# Editing a helical minibinder against a PglD-like protein

A tyrosine stands out at the site, the lone aromatic residue in a patch of loops that mixes nonpolar, polar and charged side chains. It belongs to our target, a PglD N-terminal domain-containing protein from Eubacterium.

Target sequence: MPEKKVMIIGASGHGKVIADIIHQSGDQVMGFLDDDPTKKEIHQIPVLGKIEDTQKYKDDFCFIIGIGDNQIRKKIAERNPALNYYTAIHPTAVIGEGVRIGKGTAVMAGTVINADANIGEHCIINTSAVIEHECVIGDYTHISPQACLCGNVYVGEECHVGAGATIINNQMIVKNTVIGAGCVVVTDLLESGIYMGMPASKSKYKKDIKEK

Starting minibinder, 94 residues: SDDDLDSLSPKERRKKLFWTLEIIILAQERLEDDIEETKDKEKKKQAKELLKKAFAVDSPDLAKAVEAKKEVLRFYGVPLNAGFQGFKDWLRNN

Co-folded model of the target and the binder:
């Protein structure tokens, strides 16, 4: 089978992890694109230019956005709709029957995604996350390491489910919601915002927290 | 489809409620932007009235959510059978 040639947008810690996934998948990392001129290489993989240079390579390579911030990742994807996006799936990920995974999404090592889950575009399903059967994850959402989504959980677009958080079965989380690390969600979260604690509750001091 | 909500299974109703709420939230964000940025006094007034109606939907009642969605789509001239992705595409182009 032909080896895929992939450019990573973002010479970052997240981009570094994606490069490893691509190599372990038997594909080739051609280089990084990053607007920081001081970044020259990561693990001897060169930074070949700025993000605008995607146009130079768009017909030759696949692309994946290696940037952890959901809003930055979304803006780059929307500014570059014609790119051929690569979906990075670590070989150790366990993917159940009927699972769909959108373009540009990264699925990290040790994850389990069970039957009929539907994962959107440009998501991050981070190390050892568990996404149970029939979950729905909206575009540009980050499911942090060791987060556990029980069966039939729906998470909207541009959400961040914090490390080690648990969402019990059949809950809905609307777009633009942050669930804090270690948080336990036991009800639907139908207002966008930041939720913390066990059980999860909306932060009443948080109107400017996302900006920090 | 919005045509026969009673024929949907519980799972289908829940999934439809979710995507209907996602459309409403996108629409609220757009209405807020339109209110802040428009210089047309009549359009601003209409958007403010619609925003109040959309925010009045505080229940997970599927029928009410679908009606709120239809009012927003009608205001923008978007086909009433548009799904979440269809509305996102409309927003991108308008």
């Amino acid at each position: 089978m032909p080896e895929k040639k992939v450019m990573i947008i973002g010479a970052s810690g997240h981009g570094k992890v994606i490069a490893d996934i691509i190599h372990q998948s038997g594909d080739q990392v051609m280089g990084f694109l990053d607007d920081d001129p001081t970044k020259k290489e990561i693990h001897q993989i060169p930074v070949l230019g700025k993000i605008e240079d995607t146009q130079k390579y768009k017909d030759d390579f696949c692309f994946i956005i290696g940037i952890g911030d959901n809003q930055i990742r979304k803006k780059i994807a929307e500014r570059n709709p014609a790119l051929n996006y690569y979906t990075a799936i670590h070989p150790t990920a366990v993917i159940g029957e009927g699972v769909r995974i959108g373009k540009g999404t990264a699925v990290m090592a040790g994850t389990v995604i069970n039957a009929d889950a539907n994962i959107g575009e440009h998501c991050i399903i981070n190390t050892s996350a568990v996404i149970e059967h029939e979950c729905v994850i909206g575009d540009y959402t980050h499911i942090s390491p060791q987060a556990c989504l029980c069966g039939n959980v729906y998470v909207g677009e541009e959400c961040h489910v914090g490390a080690g958080a648990t969402i019990i079965n059949n809950q809905m989380i609307v777009k633009n919601t942050v669930i804090g690390a270690g948080c336990v969600v036991v009800t639907d979260l139908l207002e966008s915002g930041i939720y913390m604690g066990m059980p999860a509750s909306k932060s009443k001091y948080k109107k400017d927290i996302k900006e920090k | 489809s919005d045509d026969d909500l009673d024929s949907l299974s519980p799972k289908e109703r829940r999934k439809k409620l979710f995507w209907t709420l996602e459309i409403i939230i996108l629409a609220q964000e757009r209405l807020e932007d339109d209110i802040e940025e428009t210089k047309d006094k009549e359009k601003k007034k209409q958007a403010k009235e619609l925003l109040k109606k959309a925010f009045a939907v505080d229940s997970p009642d599927l029928a009410k959510a679908v009606e709120a969605k239809k009012e927003v789509l009608r205001f923008y001239g978007v086909p009433l059978n548009a799904g979440f992705q269809g509305f996102k595409d409309w927003l991108r182009n308008n």

None of these binders has been made or assayed, so all structures and outcomes are computed predictions.

The binder's first helix lies across the target's Y154, M172 and K175, while its fourth helix meets the target's acidic D139 and E157. Each variant is built on the best design so far, called the baseline. Edits always name binder residues.

## 1. K15L+F84N+K88R+R92Y

In helix 1, K15 rests against target Y154. In helix 4, F84 touches target E157, K88 forms salt bridges with target D139 and E157, and R92 grazes target E78. This variant is dropped: it is predicted to bind far worse.

No reliable bound structure emerges. Disturbing the contacts around the acidic pair may contribute, but no edit can be singled out.

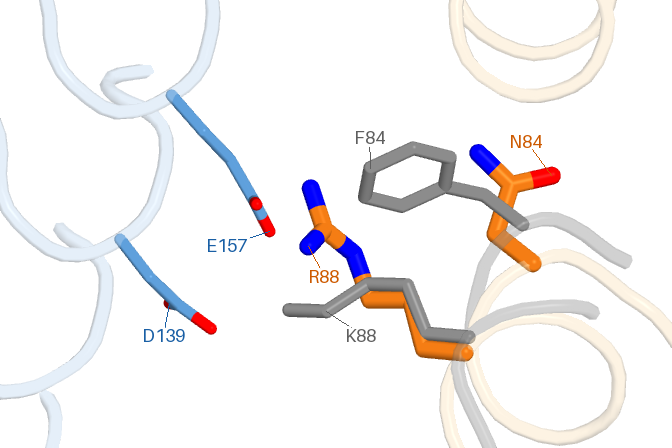
K88R and F84N are laid onto the baseline pose near target D139 and E157, with old side chains gray, new ones orange and target residues blue. Each close-up shows one of several predicted models, with close polar atoms joined by dashes; only those that persist from model to model count as bonds in the text.

## 2. F18V

F18, in helix 1, lies against target Y154, V155, G156 and M172. In this binder, F18V sharply reduces predicted binding.

The binder's placement becomes uncertain. Valine is still hydrophobic, but it is short and branches close to the backbone, so it probably cannot cover the surface that the phenyl ring spans.

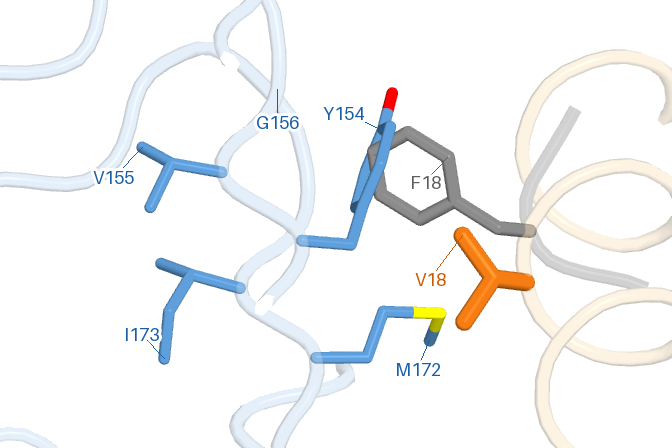
F18V is shown with target Y154, V155, G156, M172 and I173.

## 3. R14T+F18Y+E22D+I25F

All these positions lie in helix 1. R14 hydrogen-bonds to the target backbone at N152, N170 and Q171, and E22 does so at K175. F18 covers the patch around target M172, and I25 touches target V174 and K175. Versus the baseline, this variant is predicted to be much the weaker binder.

Its contacts cannot be assigned. Threonine and aspartate may fall short of the target backbone, or the larger side chains at 18 and 25 may crowd the interface.

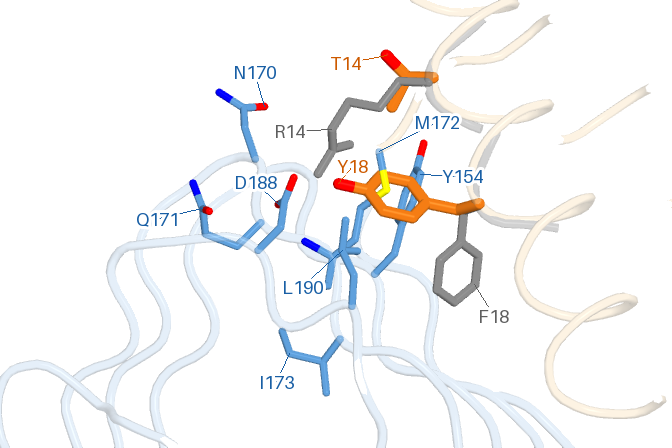
R14T and F18Y are overlaid on the baseline pose near target Y154, N170, Q171 and M172.

## 4. E22L

E22 both leans on target K175 and hydrogen-bonds to its backbone. Once E22L is introduced, the modelled interaction weakens greatly.

There is no dependable pose to inspect. Leucine offers similar bulk, but its side chain cannot hydrogen-bond, which suggests that this position needs a polar group.

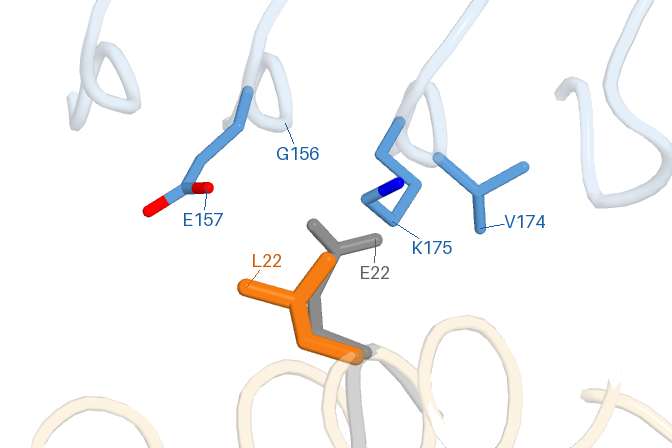
E22L is placed on the baseline pose beside target G156, E157, V174 and K175.

## 5. K11A+R14F+E22K+Q85H

K11, in helix 1, forms a salt bridge with target E134, and R14 and E22 hold the target backbone. Q85, in helix 4, has no regular partner. The variant's computed binding is far weaker than that of the baseline.

The binder finds no clear placement. Plausibly, phenylalanine forfeits arginine's hydrogen bonds and the new lysine is repelled by target K175, though the effects cannot be separated.

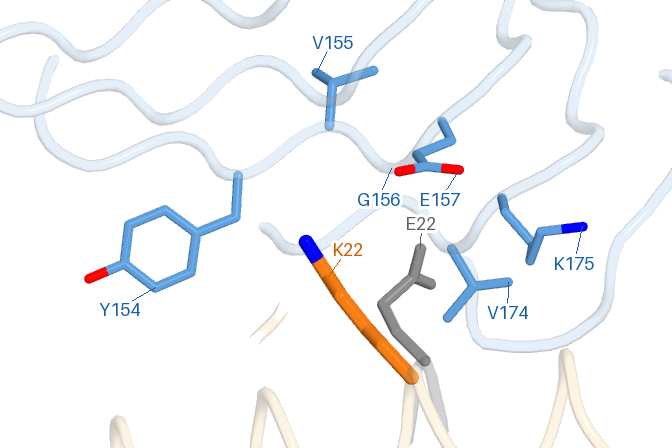
E22K is overlaid on the baseline pose among target residues including E157, V174 and K175.

## 6. K15E+W19Q

K15 touches target Y154, and W19, one helical turn along, touches target V136. The K15E+W19Q variant is set aside, with far worse predicted binding.

Its bound arrangement is unresolved. One edit reverses a charge and the other replaces a broad aromatic surface with a polar amide, so either could be responsible.

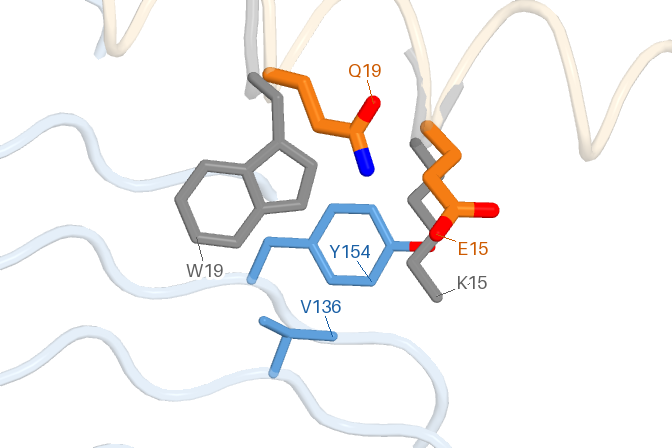
K15E and W19Q are laid onto the baseline pose with target V136 and Y154.

## 7. P60G

P60 sits in a binder loop and makes no lasting contact with the target. In this binder, P60G boosts predicted binding, and the variant becomes the baseline.

G60 only brushes target L190, but neighboring S59 now rests against that leucine, and binder L17 meets target M172. Proline restricts the backbone and glycine frees it, so the loop may settle more comfortably against the target.

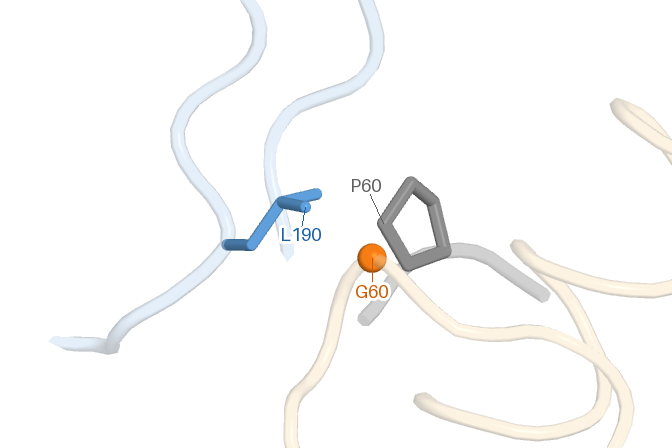
P60G is shown near target L190.

## 8. K44R+F84E

K44, in helix 2, has no consistent target contact, whereas F84 lies against target E157. Versus the baseline, K44R+F84E is expected to be a far weaker binder.

No trustworthy pose results. Placing a glutamate beside E157 suggests charge repulsion, although K44R may also contribute.

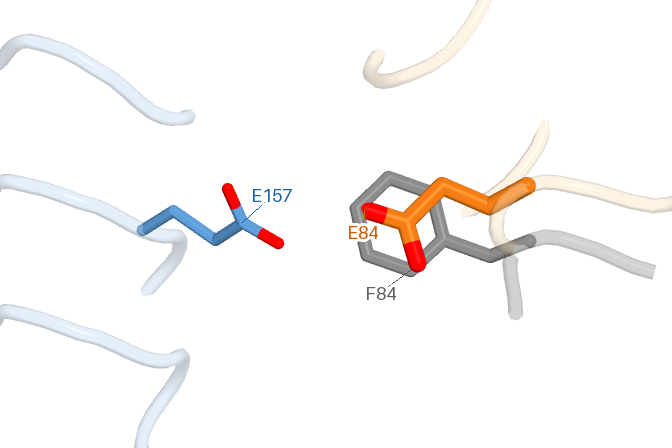
F84E appears beside target E157.

## 9. R14I+F84H

Besides bonding to the target backbone, R14 lies along target Y154, N170 and M172. F84 touches target E157. Once R14I+F84H is introduced, the predicted interaction weakens severely.

The new contacts are uncertain. Isoleucine lacks both the reach and the hydrogen-bond donors of arginine, a likely cost, but the histidine's share is unknown.

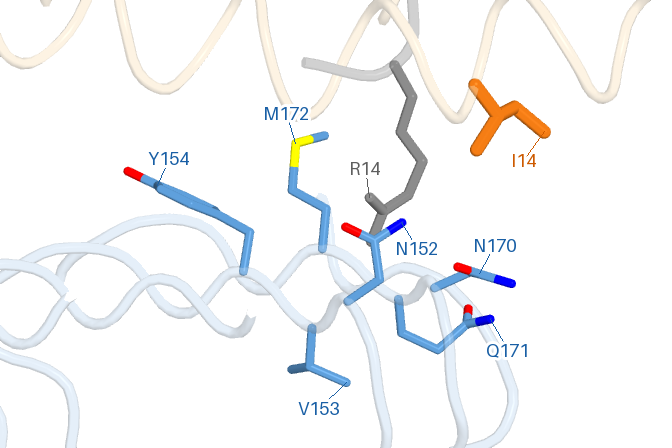
R14I is shown among target residues including N152, Y154, N170 and M172.

## 10. R14H

Here R14, with its hydrogen bonds to the backbone of target N152, N170 and Q171, changes alone. The predicted binding of R14H is far weaker than that of the baseline.

H14 touches target Q171, M172 and D188 and hydrogen-bonds to D188. The old backbone bonds disappear, and binder E22 loses a bond that it makes in the baseline to the backbone of target E157. Polarity alone seems insufficient: arginine's length and charged guanidinium group probably matter.

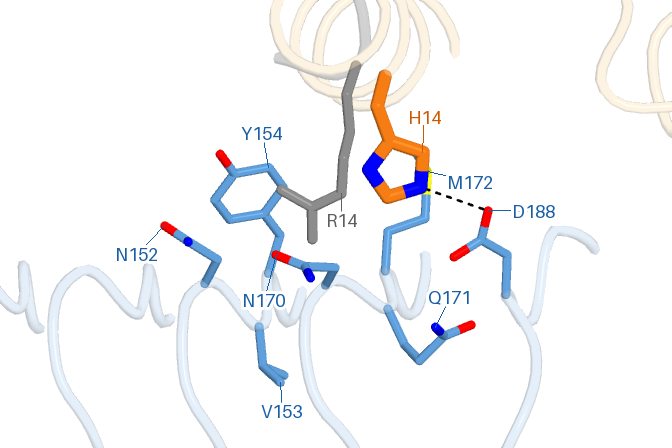
R14H is drawn with target residues including N152, N170, Q171, M172 and D188.

## 11. E22N+L26D

E22 bonds to the target backbone at E157 and K175, while L26, a turn further along helix 1, scarcely reaches K175. The E22N+L26D variant is a keeper: it is predicted to bind better and becomes the baseline.

N22 retains the backbone bond to K175, and D26 forms a salt bridge with that lysine, despite lying near the like-charged target E157. Elsewhere, R14 gains a salt bridge with target D188 but leaves target N152 and Y154. K15 reaches target M172, F18 reaches target I173, and K11 loses its bridge to target E134.

The pair may work by dividing the task, with an amide for the lysine's backbone and a carboxylate for its charge. Neither edit is tested alone.

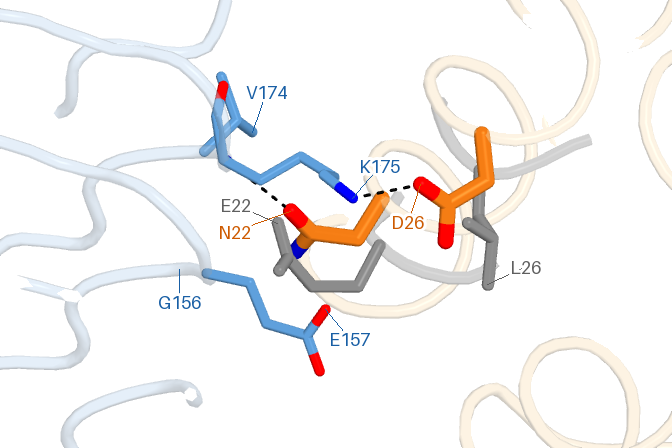
E22N and L26D are shown with target G156, E157, V174 and K175.

## 12. K15I

K15 now hydrogen-bonds to target Y154 and lies against both Y154 and M172. In this binder, K15I greatly reduces predicted binding.

I15 keeps only the nonpolar contact with Y154. R14 returns to target N152 and Y154 at the expense of D188, K11 regains target E134, and F18 loses contact with target V174. The lost hydrogen bond and this wider rearrangement may account for the drop in this particular sequence.

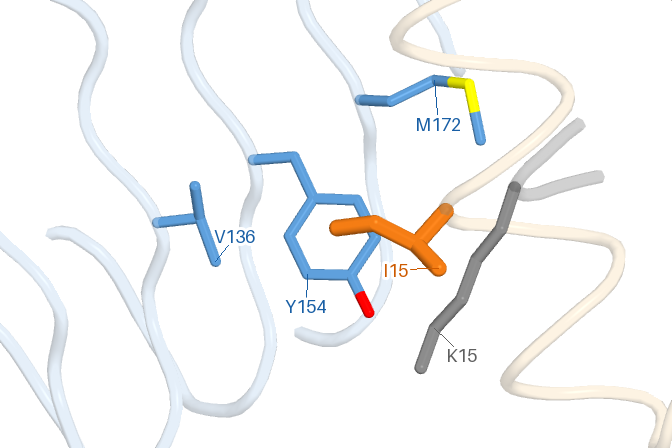
K15I appears with target V136, Y154 and M172.

## 13. D26L+P79D

D26 pairs with target K175, while the loop residue P79 has no stable target partner. Versus the baseline, D26L+P79D is predicted to be much the weaker binder.

The complex is too uncertain to read. Leucine cannot keep the salt bridge, which is a plausible cause, but replacing the proline may also disturb the loop.

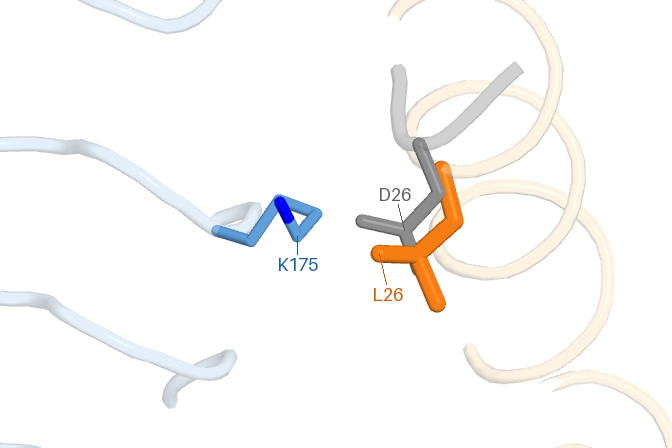
D26L is shown beside target K175.

## 14. A63E+V78L

Neither A63, in helix 3, nor V78, in a loop, regularly touches the target. Once A63E+V78L is introduced, the modelled interaction persists essentially unaltered, and the baseline stays.

The new side chains also remain off the interface, which probably explains why they are tolerated.

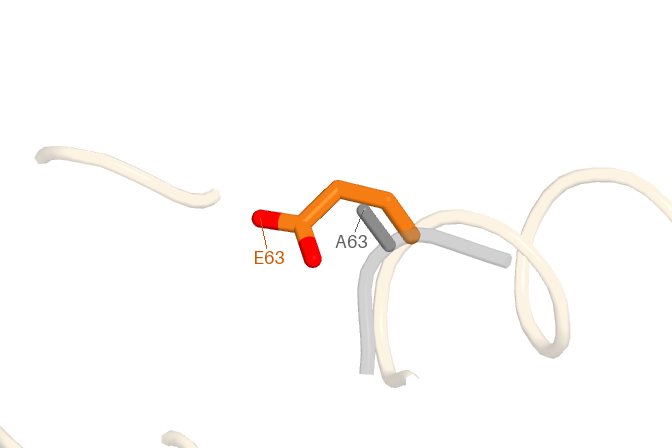
A63E is shown, with no target residue close enough to draw.

## 15. K15I+F55N+K69A+V78L

K15 contacts target Y154 and M172. F55 in helix 2, K69 in helix 3 and the loop residue V78 make no sustained target contact. This variant's predicted binding is stronger than that of the baseline, and all four edits carry forward.

I15 rests on Y154, and the other new residues stay off the interface. Recall that K15I alone is strongly unfavorable, while V78L changes little alongside A63E. The contacts do not explain the reversal. The accompanying edits might adjust how the binder's helices sit together, and the lesson is that an edit's effect can depend on the rest of the sequence.

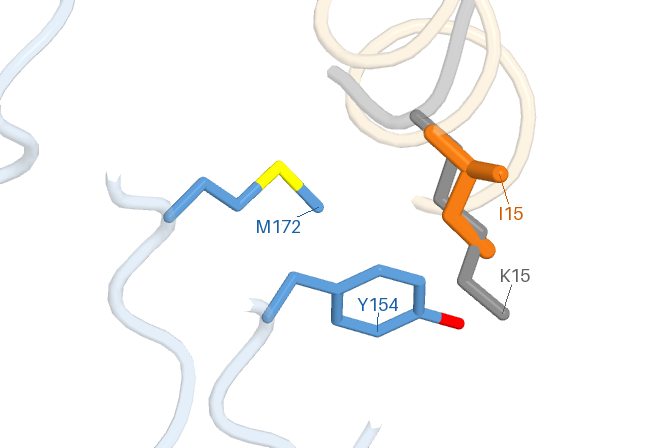
K15I is drawn with target Y154 and M172.

## 16. K41P

K41, in helix 2, has no steady partner on the target. The K41P variant brings no real gain or loss in predicted binding and is not retained.

P41 likewise stays clear of the target. Proline often disrupts helices, but this position appears to accommodate it.

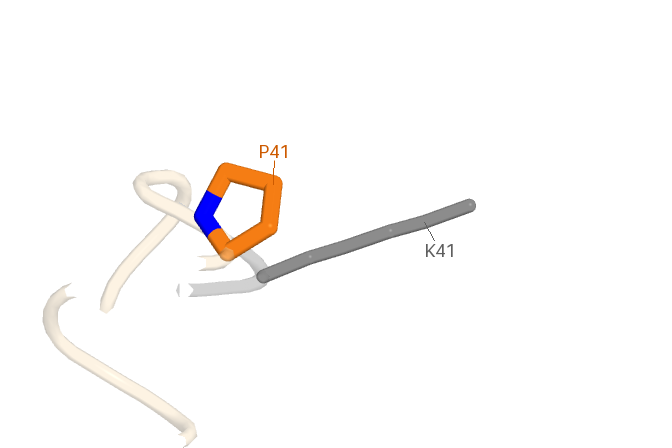
K41P is shown without target residues, as none lies nearby.

## 17. D34Y+K44R

D34, in helix 1, and K44, in helix 2, both lie outside the interface. In this binder, D34Y+K44R strongly reduces computed binding.

Neither new residue engages the target, yet binder F84 loses its contact with target E157. An indirect shift in the fold is possible, but the contacts do not reveal a cause.

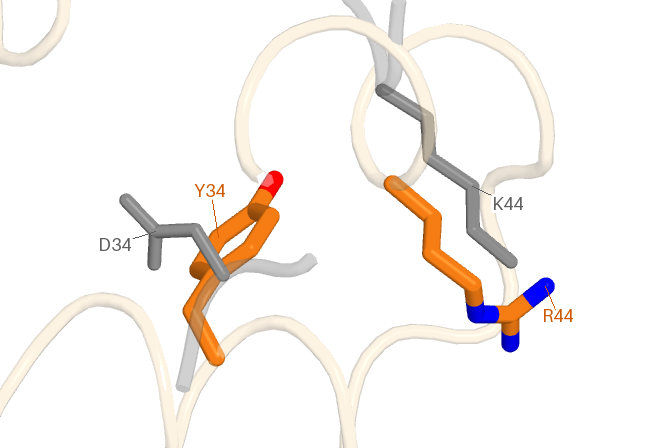
D34Y and K44R are shown, with no target residue within drawing range.

## 18. I15K+I25K+S59Q+F84L

I15 touches target Y154, I25 lies on target V174 and K175, S59 meets target L190, and F84 meets target E157. Versus the baseline, this variant is expected to be a far weaker binder.

No convincing pose remains. Lysine at 25 would put a positive charge against a valine and another lysine, a likely mismatch, though the other edits may share the cost.

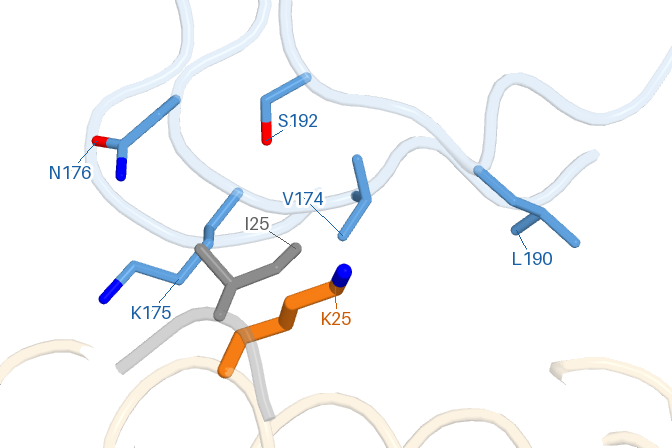
I25K is shown with target V174, K175, N176, L190 and S192.

## The final design

The best design is variant 15, which carries K15I+E22N+L26D+F55N+P60G+K69A+V78L relative to the start. It is predicted to bind far better than the starting design, and its interface is modelled with confidence.

Final sequence: SDDDLDSLSPKERRIKLFWTLNIIIDAQERLEDDIEETKDKEKKKQAKELLKKANAVDSGDLAKAVEAAKEVLRFYGLPLNAGFQGFKDWLRNN

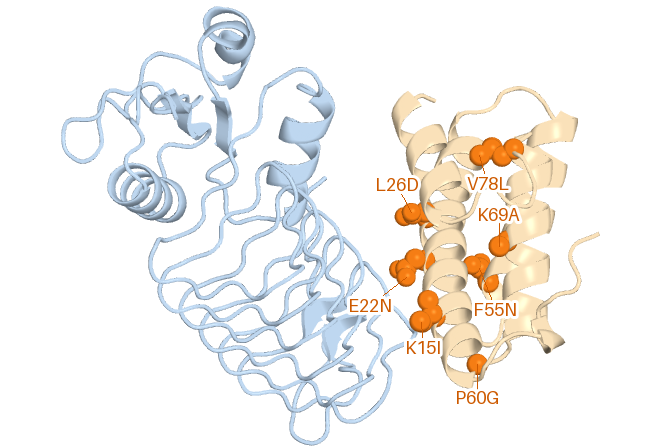
The whole final complex shows the target in pale blue and the binder in pale orange, with side chains that differ from the start as orange spheres.

## What this target wants

The predictions favor a helix that combines hydrogen bonds to the target's loop backbone with hydrophobic cover. Binder position 14 favors arginine, which reaches the backbone of target N170 and the charge of D188. Position 18 favors phenylalanine, spread over target Y154, G156, M172 and V174. Position 22 favors a polar side chain that can bond to the backbone of target K175. Single edits support each choice and argue against histidine at 14, valine at 18 and leucine at 22.

The remaining preferences rest on combined edits and modelled contacts, so they are less certain. Asparagine at 22 works with aspartate at 26 around target K175, while E29 hydrogen-bonds to target N176. The nonpolar W19, L21 and I25 cover target V136, V174 and L190, and a glycine at 60 appears to help S59 reach L190 too. In helix 4, the predictions favor keeping F84 against target E157 and K88 paired with target D139 and E157.

Variants with lysine at 22 or 25, or glutamate at 15 or 84, all fare poorly in the predictions, so those charges are best avoided. Isoleucine at 15 is favored only with its accompanying edits, and even positions away from the interface need checking in the full sequence.